# A nanobody interface on TilS

A glutamine at the end of a short helix marks this site on TilS, the tRNA lysidine(34) synthetase of an unclassified Chromobacterium. Around it lie strands and loops rich in alanine, glycine, proline and leucine. The binder is a 122-residue nanobody, numbered sequentially along its chain. Every structure and outcome here comes from computation, not from measurement.

Target, possibly a single domain of the enzyme: PAAVPLAALDPTAECLVEEWGGVLSWEWRPRGLPAALLAQGLLLCPRQGGERLASAVGRKPVKNFLQEAGIAPPLRERWPLLCDAGGRLLALPGVAVDADLAAGPGWWPCWRPLPASSG

Starting nanobody: QVQLQESGGGLVQPGGSLRLSCSASGSISSFLVMGWYRQALGKQRELVANIFLDGSTFYIDSVKGRFTISRDNAKNMVYLQMNSLKPEDTAVYFCNAVRYNDDGKPGIVTYWGQGTQVTVSS

A model of the two together, with the target as the first chain:
Amino acid sequence: PAAVPLAALDPTAECLVEEWGGVLSWEWRPRGLPAALLAQGLLLCPRQGGERLASAVGRKPVKNFLQEAGIAPPLRERWPLLCDAGGRLLALPGVAVDADLAAGPGWWPCWRPLPASSG
Amino acid sequence: QVQLQESGGGLVQPGGSLRLSCSASGSISSFLVMGWYRQALGKQRELVANIFLDGSTFYIDSVKGRFTISRDNAKNMVYLQMNSLKPEDTAVYFCNAVRYNDDGKPGIVTYWGQGTQVTVSS
Repeated sequence: PAAVPLAALDPTAECLVEEWGGVLSWEWRPRGLPAALLAQGLLLCPRQGGERLASAVGRKPVKNFLQEAGIAPPLRERWPLLCDAGGRLLALPGVAVDADLAAGPGWWPCWRPLPASSG
Repeated sequence: QVQLQESGGGLVQPGGSLRLSCSASGSISSFLVMGWYRQALGKQRELVANIFLDGSTFYIDSVKGRFTISRDNAKNMVYLQMNSLKPEDTAVYFCNAVRYNDDGKPGIVTYWGQGTQVTVSS
């Protein structure tokens, strides 16, 4: 699916992202994205290949994060990326937040894929 | 190939005003979001303001009420009106823009300008 701008996010509410067939939501956690970053507006982006995200032990491919989190293989290709308005990768919703960006308490993104509807 | 070019920087006294402009060369559709970032000597690049295609804007606290971002989608231009300038606004200002990938692959494409110097000094 195409990238989706998220210009008016309310982290206290669920956001249905119909183009992606899923619901984006947020939890307040000891390591999360600062509210100022959400206020800037975000982009929900498809994977293009080769993306990497910071972990405690260095930068790892996005594929590794998805495998380690137990994301089922059919879902991995279509798992959304969360980027800031300038195109910087911030998080894999439900899976990981960039360790370099999550310096303190903040908002942690969650992703709930929805079942296909029978139309 | 899309290129971003900033203009309008310069030397100005405290309390003065400048208007930065950024033009996108090349034949492309509208950008999802355009913005201005700045980098002061010895500092990391920071967001100043951005504006989405639907007109939604964001400003960092230190510039709210003094700076105004706007865009002209027909001309692929973004502007930053900077009023009541302070010495701490001294920096190289960079234009940024993000669009859909148009080569048949999913994703976004991100562009940065070369930067324009703004110096606020008496």

The glutamine is the target's Q40. The binder's L47 and F58 pack against it, and N50 hydrogen-bonds to its backbone. The binder's F52 covers the target's P5, A7 and G41, while V33 rests on target A85. CDR3 reaches the target's N-terminus, its A85–G87 loop and the stretch from L43 to Q48. Each trial alters the running best, initially the starting nanobody.

## The CDR2 and CDR3 contacts

In trial 1, Y100R+P106A makes the nanobody bind much worse in the prediction. The binder's Y100 packs on the target's A2 and A3 and hydrogen-bonds to the A3 backbone. Its P106 lies on target P46 and bonds through its main chain to Q48. The variant has no reliable pose, so its contacts are unknown, but removing both rings may leave CDR3 poorly supported in this design.

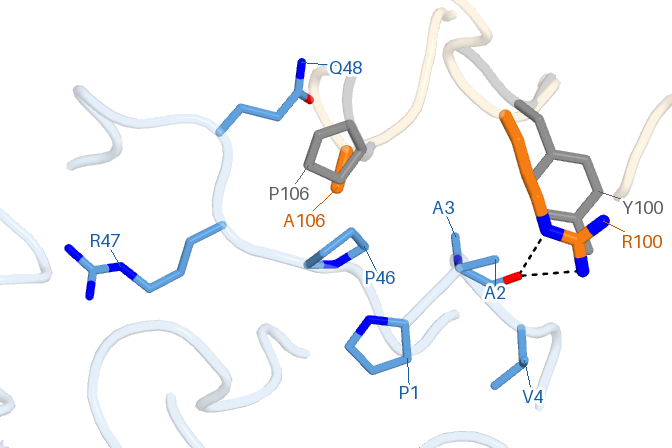
Y100R+P106A near target A2, A3, P46 and Q48, with old side chains gray, new ones orange and target residues blue. These views use one predicted model apiece and draw its polar contacts as dashes; some don't hold up in repeat predictions, and the text doesn't count them.

Trial 2, F52Y+F58I, gives a large loss in predicted affinity. Tyrosine adds a hydroxyl to the CDR2 ring that covers the target's nonpolar P5, A7 and G41, and isoleucine replaces the flat face lying on target A39 and Q40. Either could spoil the fit, and the model cannot place the variant confidently.

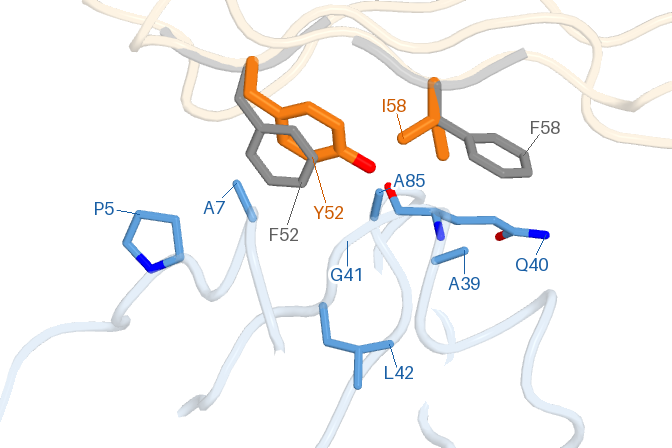
F52Y+F58I overlaid on the earlier pose, near target P5, A7, A39 and Q40.

Engineered into the running best in trial 3, N50G+Y100I+T110S greatly loosens modelled binding. Glycine and isoleucine cannot make side-chain hydrogen bonds to the backbone of target Q40 and A3, while the binder's T110 only grazes target G86 and G87. Losing those two bonds is a plausible cause, though no dependable pose is available to confirm it.

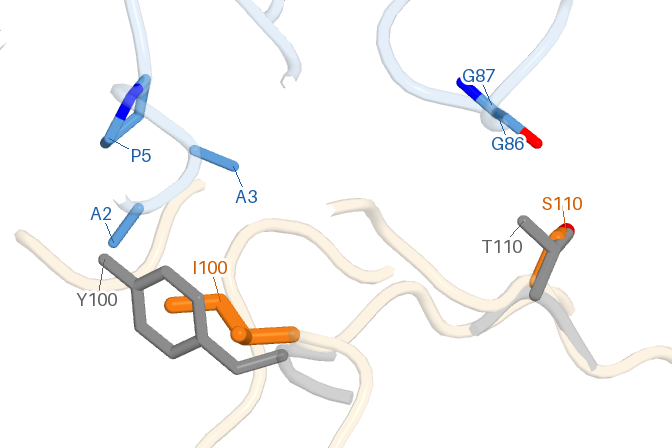
Y100I+T110S overlaid on the earlier pose, near target A2, A3, G86 and G87.

With F58M+P106D in trial 4, predicted affinity falls far below the running best, and the pose is uncertain. A flexible chain replaces the ring against target A39 and Q40, and a charge replaces the proline against target P46. Both may weaken packing.

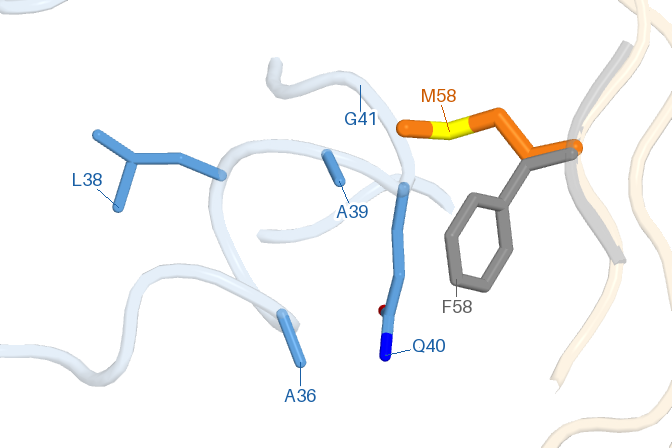
F58M overlaid on the earlier pose, beside target A39, Q40 and G41.

In trial 5, S56T+Y100H+G107D is predicted to make binding much worse, again without a trustworthy pose. The binder's S56 brushes target A7, and its G107 brushes target P46 and Q48. Histidine may not reach the target's A3 backbone as tyrosine does, and aspartate may restrict a CDR3 conformation that glycine allows.

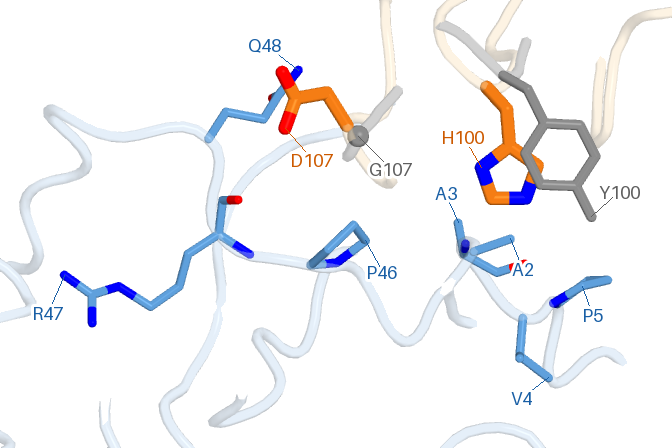
Y100H+G107D overlaid on the earlier pose, near target A3, P46 and Q48.

## The patch around the target's P5 and G41

Trial 6, F52Y+N101Y, brings a large computed loss in affinity and no settled pose. The binder's N101 has only a glancing contact with target Q48. Since F52Y also appears in trial 2, suspicion falls on a hydroxyl poorly accommodated near target P5, A7 and G41, although neither trial tests it alone.

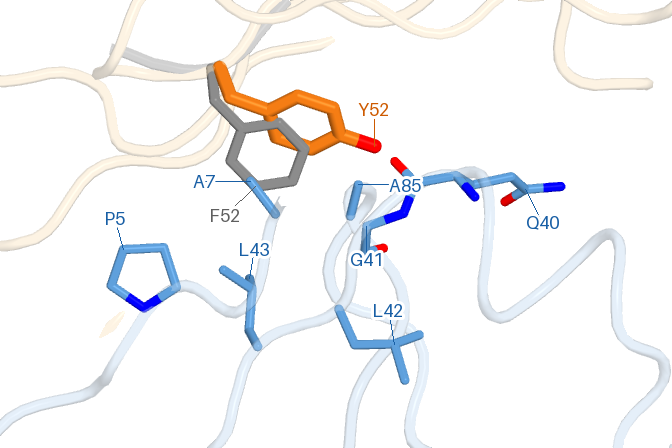
F52Y overlaid on the earlier pose, among target P5, A7 and G41.

Introduced in trial 7, F52W+S56N tightens predicted binding. The binder's W52 keeps the contacts with target P5, A7 and G41 and extends to L42, L43 and A85, whereas N56, like the serine, just touches A7. Elsewhere, the binder's Y37 gains a hydrogen bond to the target's G86 backbone, and Y100 loses its packing on target A2. The broad indole covering more nonpolar surface is the likeliest explanation, though the two substitutions are not separated. This variant becomes the running best.

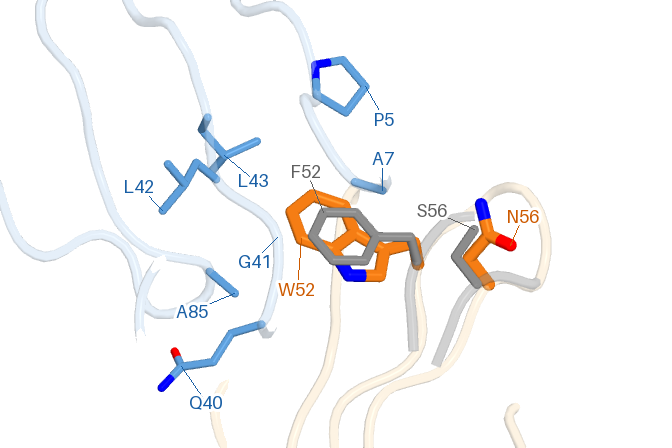
F52W+S56N near target P5, A7, G41, L42, L43 and A85.

## The target's A85 loop, N-terminus and Q48

With V33I+V98R+G107R in trial 8, modelled affinity drops sharply relative to the running best. The binder's V33 and V98 sit against target A85 and G86, and G107 lies by target P46 and Q48. All three positions grow and two become charged, so crowding is a reasonable guess, but the variant cannot be placed reliably.

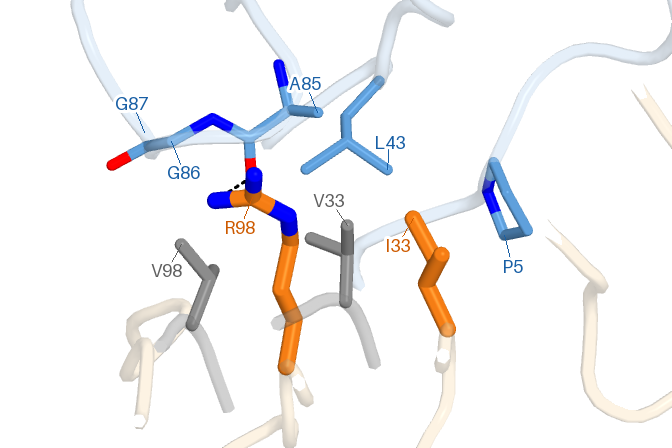
V33I+V98R near target L43, A85 and G86.

In trial 9, F31M+Y100R+P106A makes the nanobody bind better in the prediction. The binder's R100 retains both the packing on target A3 and the hydrogen bond to its backbone, a role suited to a long side chain tipped with donors. A106 keeps contact with target Q48 but lacks the proline's packing on P46. Neither F31 nor M31 touches the target steadily, while the binder's L32 and V98 gain packing on target L43.

The same Y100R+P106A pair fares badly in trial 1. Here it accompanies W52, N56 and M31, so its effect appears to depend on the rest of the binder, in a way the contacts do not fully explain. All three substitutions are carried forward.

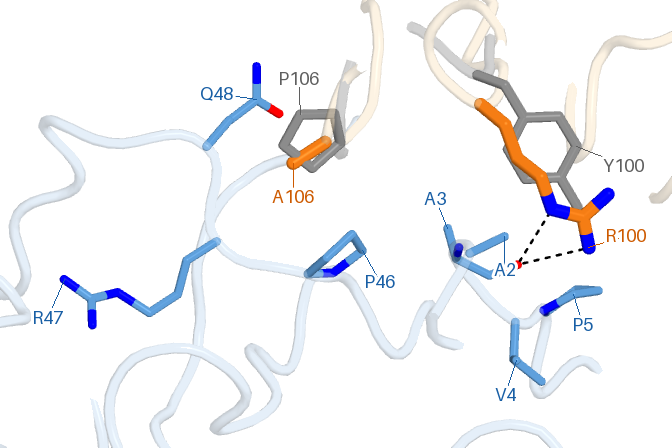
Y100R+P106A near target A3, P46 and Q48.

Trial 10, N56R+F58Y+G107L, produces a large loss in predicted affinity. The binder's R56 gives up the light contact with target A7, but Y58 still packs on target A39 and Q40, and L107 now packs on target P46 and Q48. These contacts do not account for the loss, and they show that added packing need not improve a design.

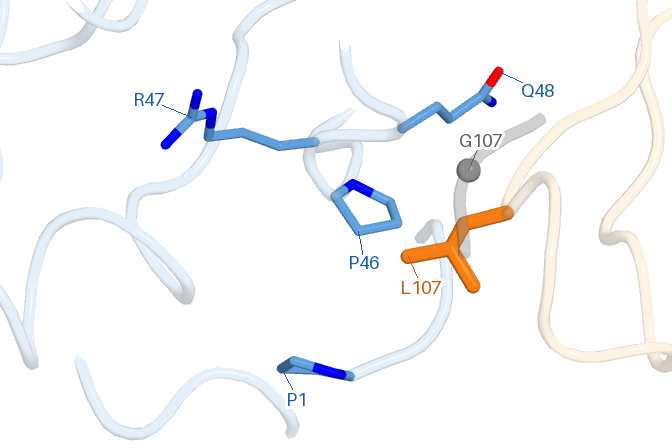
G107L beside target P46, R47 and Q48.

Built into the running best in trial 11, N50F+A106Q is expected to loosen binding greatly. Phenylalanine cannot replace the binder's N50 hydrogen bond to the target's Q40 backbone, and glutamine puts a longer, polar chain where alanine meets target Q48. The pose is unresolved, so either may be responsible.

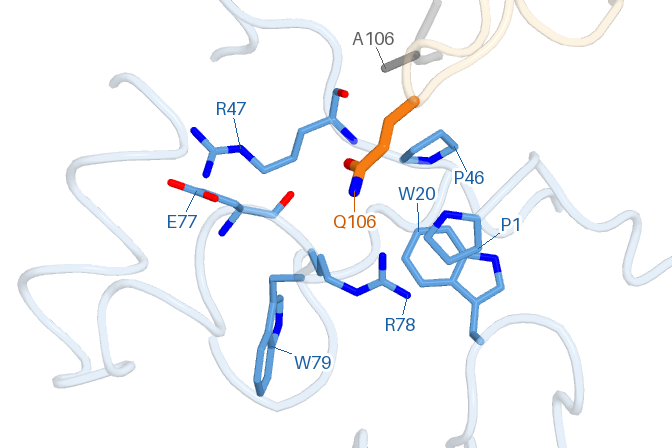
A106Q overlaid on the earlier pose, near target P46, R47 and R78.

With L53I+V98T in trial 12, computed affinity rises above the running best. Threonine is about the size of valine but carries a hydroxyl, and the binder's T98 trades packing on target L43 and G86 for a hydrogen bond to the A85 backbone. I53 brushes target P5, where leucine has no steady contact.

Nearby, the binder's T110 now packs on target G86 and bonds to its backbone, while Y37 loses its bond there. The binder's A106 gains a main-chain bond to target Q48. Small hydroxyl side chains seem to suit the exposed backbone of the A85 loop, although L53I may contribute. Both substitutions are kept.

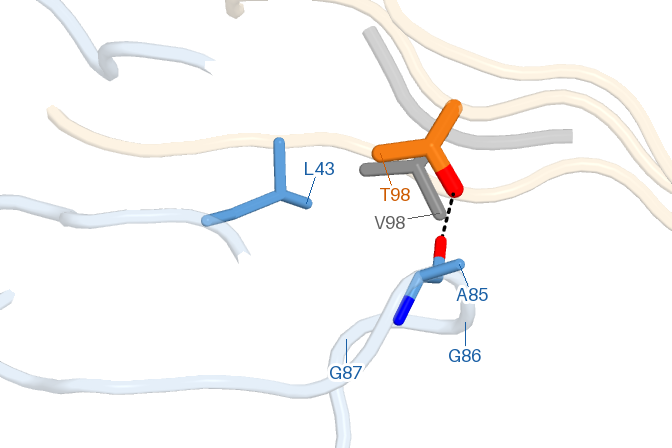
V98T near target L43, A85, G86 and G87.

## CDR3 and the target's C45–Q48 stretch

In trial 13, R100N+N101V+G107V makes predicted binding much worse. The binder's N100 loses the hold on target A3, perhaps because it is too short, and V101 loses the light touch on target Q48. The pose shifts, leaving V107 grazing target E14 instead of P46 and Q48. The main-chain bonds from the binder's A106 and I108 to target Q48 also disappear.

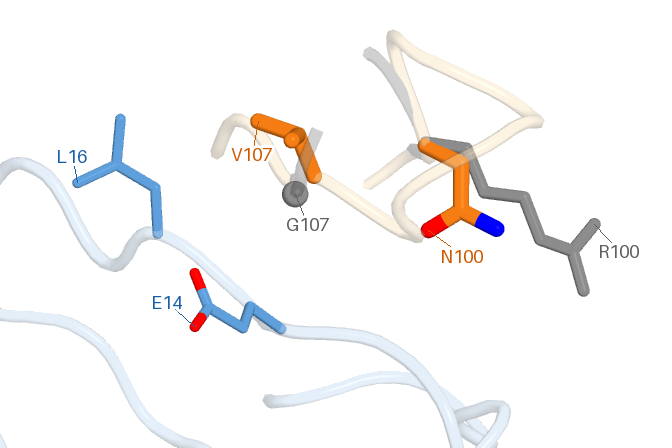
R100N+G107V with the old binder overlaid on the new pose, near target E14 and L16.

Trial 14, N50K+N96S+I108F, shows a large modelled loss in affinity and no credible pose. Lysine may overshoot the target's Q40 backbone, and phenylalanine may be too bulky where the binder's I108 packs on target C45. The binder's N96 only skims target G86, making it a less obvious suspect.

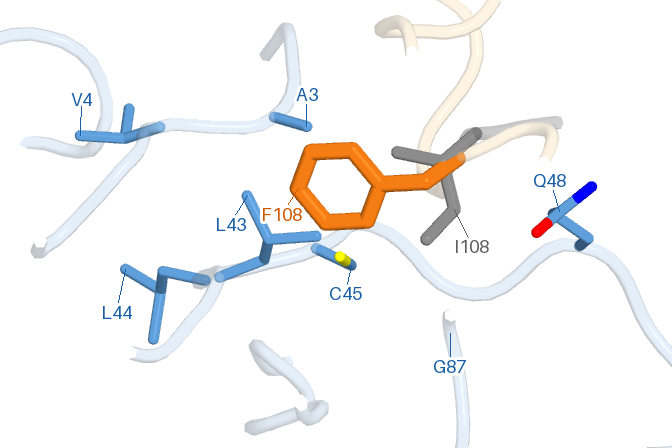
I108F overlaid on the earlier pose, near target L43, C45 and Q48.

Added to the running best in trial 15, L32K+T98N+N101A greatly weakens predicted binding. Lysine brings a charge to where the binder's L32 packs on target P5 and L43. Asparagine is polar, but its shape may not reproduce the T98 bond to target A85, and alanine trims a side chain at the fringe of target Q48. With the pose uncertain, these remain inferences.

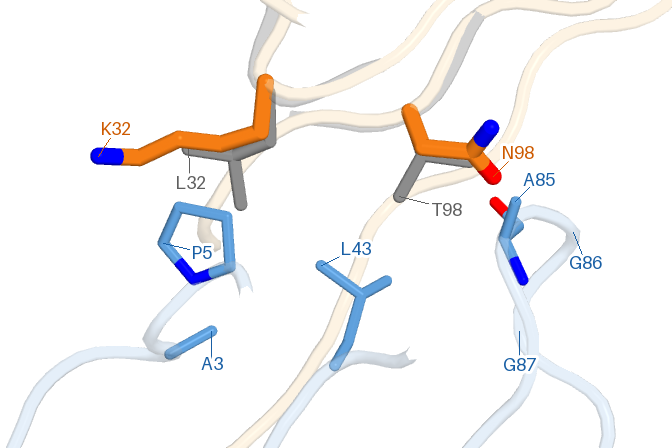
L32K+T98N overlaid on the earlier pose, near target P5, L43 and A85.

## The whole interface

The best design is that of trial 12, carrying F31M+F52W+L53I+S56N+V98T+Y100R+P106A. It has a confidently modelled interface and is predicted to bind far better than the start.

Its sequence: QVQLQESGGGLVQPGGSLRLSCSASGSISSMLVMGWYRQALGKQRELVANIWIDGNTFYIDSVKGRFTISRDNAKNMVYLQMNSLKPEDTAVYFCNATRRNDDGKAGIVTYWGQGTQVTVSS

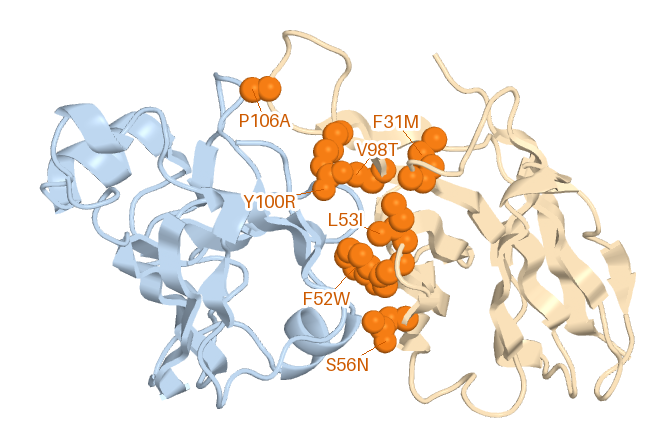
The final complex, with the target pale blue, the binder pale orange and side chains that differ from the start as orange spheres.

The predictions favor a binder that covers nonpolar surface and hydrogen-bonds to exposed backbone. At binder position 52 they favor tryptophan, which spans the target's P5, A7, G41–L43 and A85 and, in the final model, also bonds to the Q40 backbone. The binder's L32, V33, L47, F58 and I108 supply the surrounding hydrophobic packing.

For the target's backbone, the favored partners are a compact amide at binder position 50 for Q40, threonines at 98 and 110 for A85 and G86, and a long donor at 100 for A3, with arginine suiting the later background. A small residue at 106, followed by G107 and I108, accompanies the main-chain bonds to target Q48.

The predictions disfavor replacing the binder's N50, F58 or G107, tyrosine at 52, shorter side chains at 100, and charge at 32 or 98. Each of these appears only alongside other substitutions, so they are cautions about this interface and not isolated effects.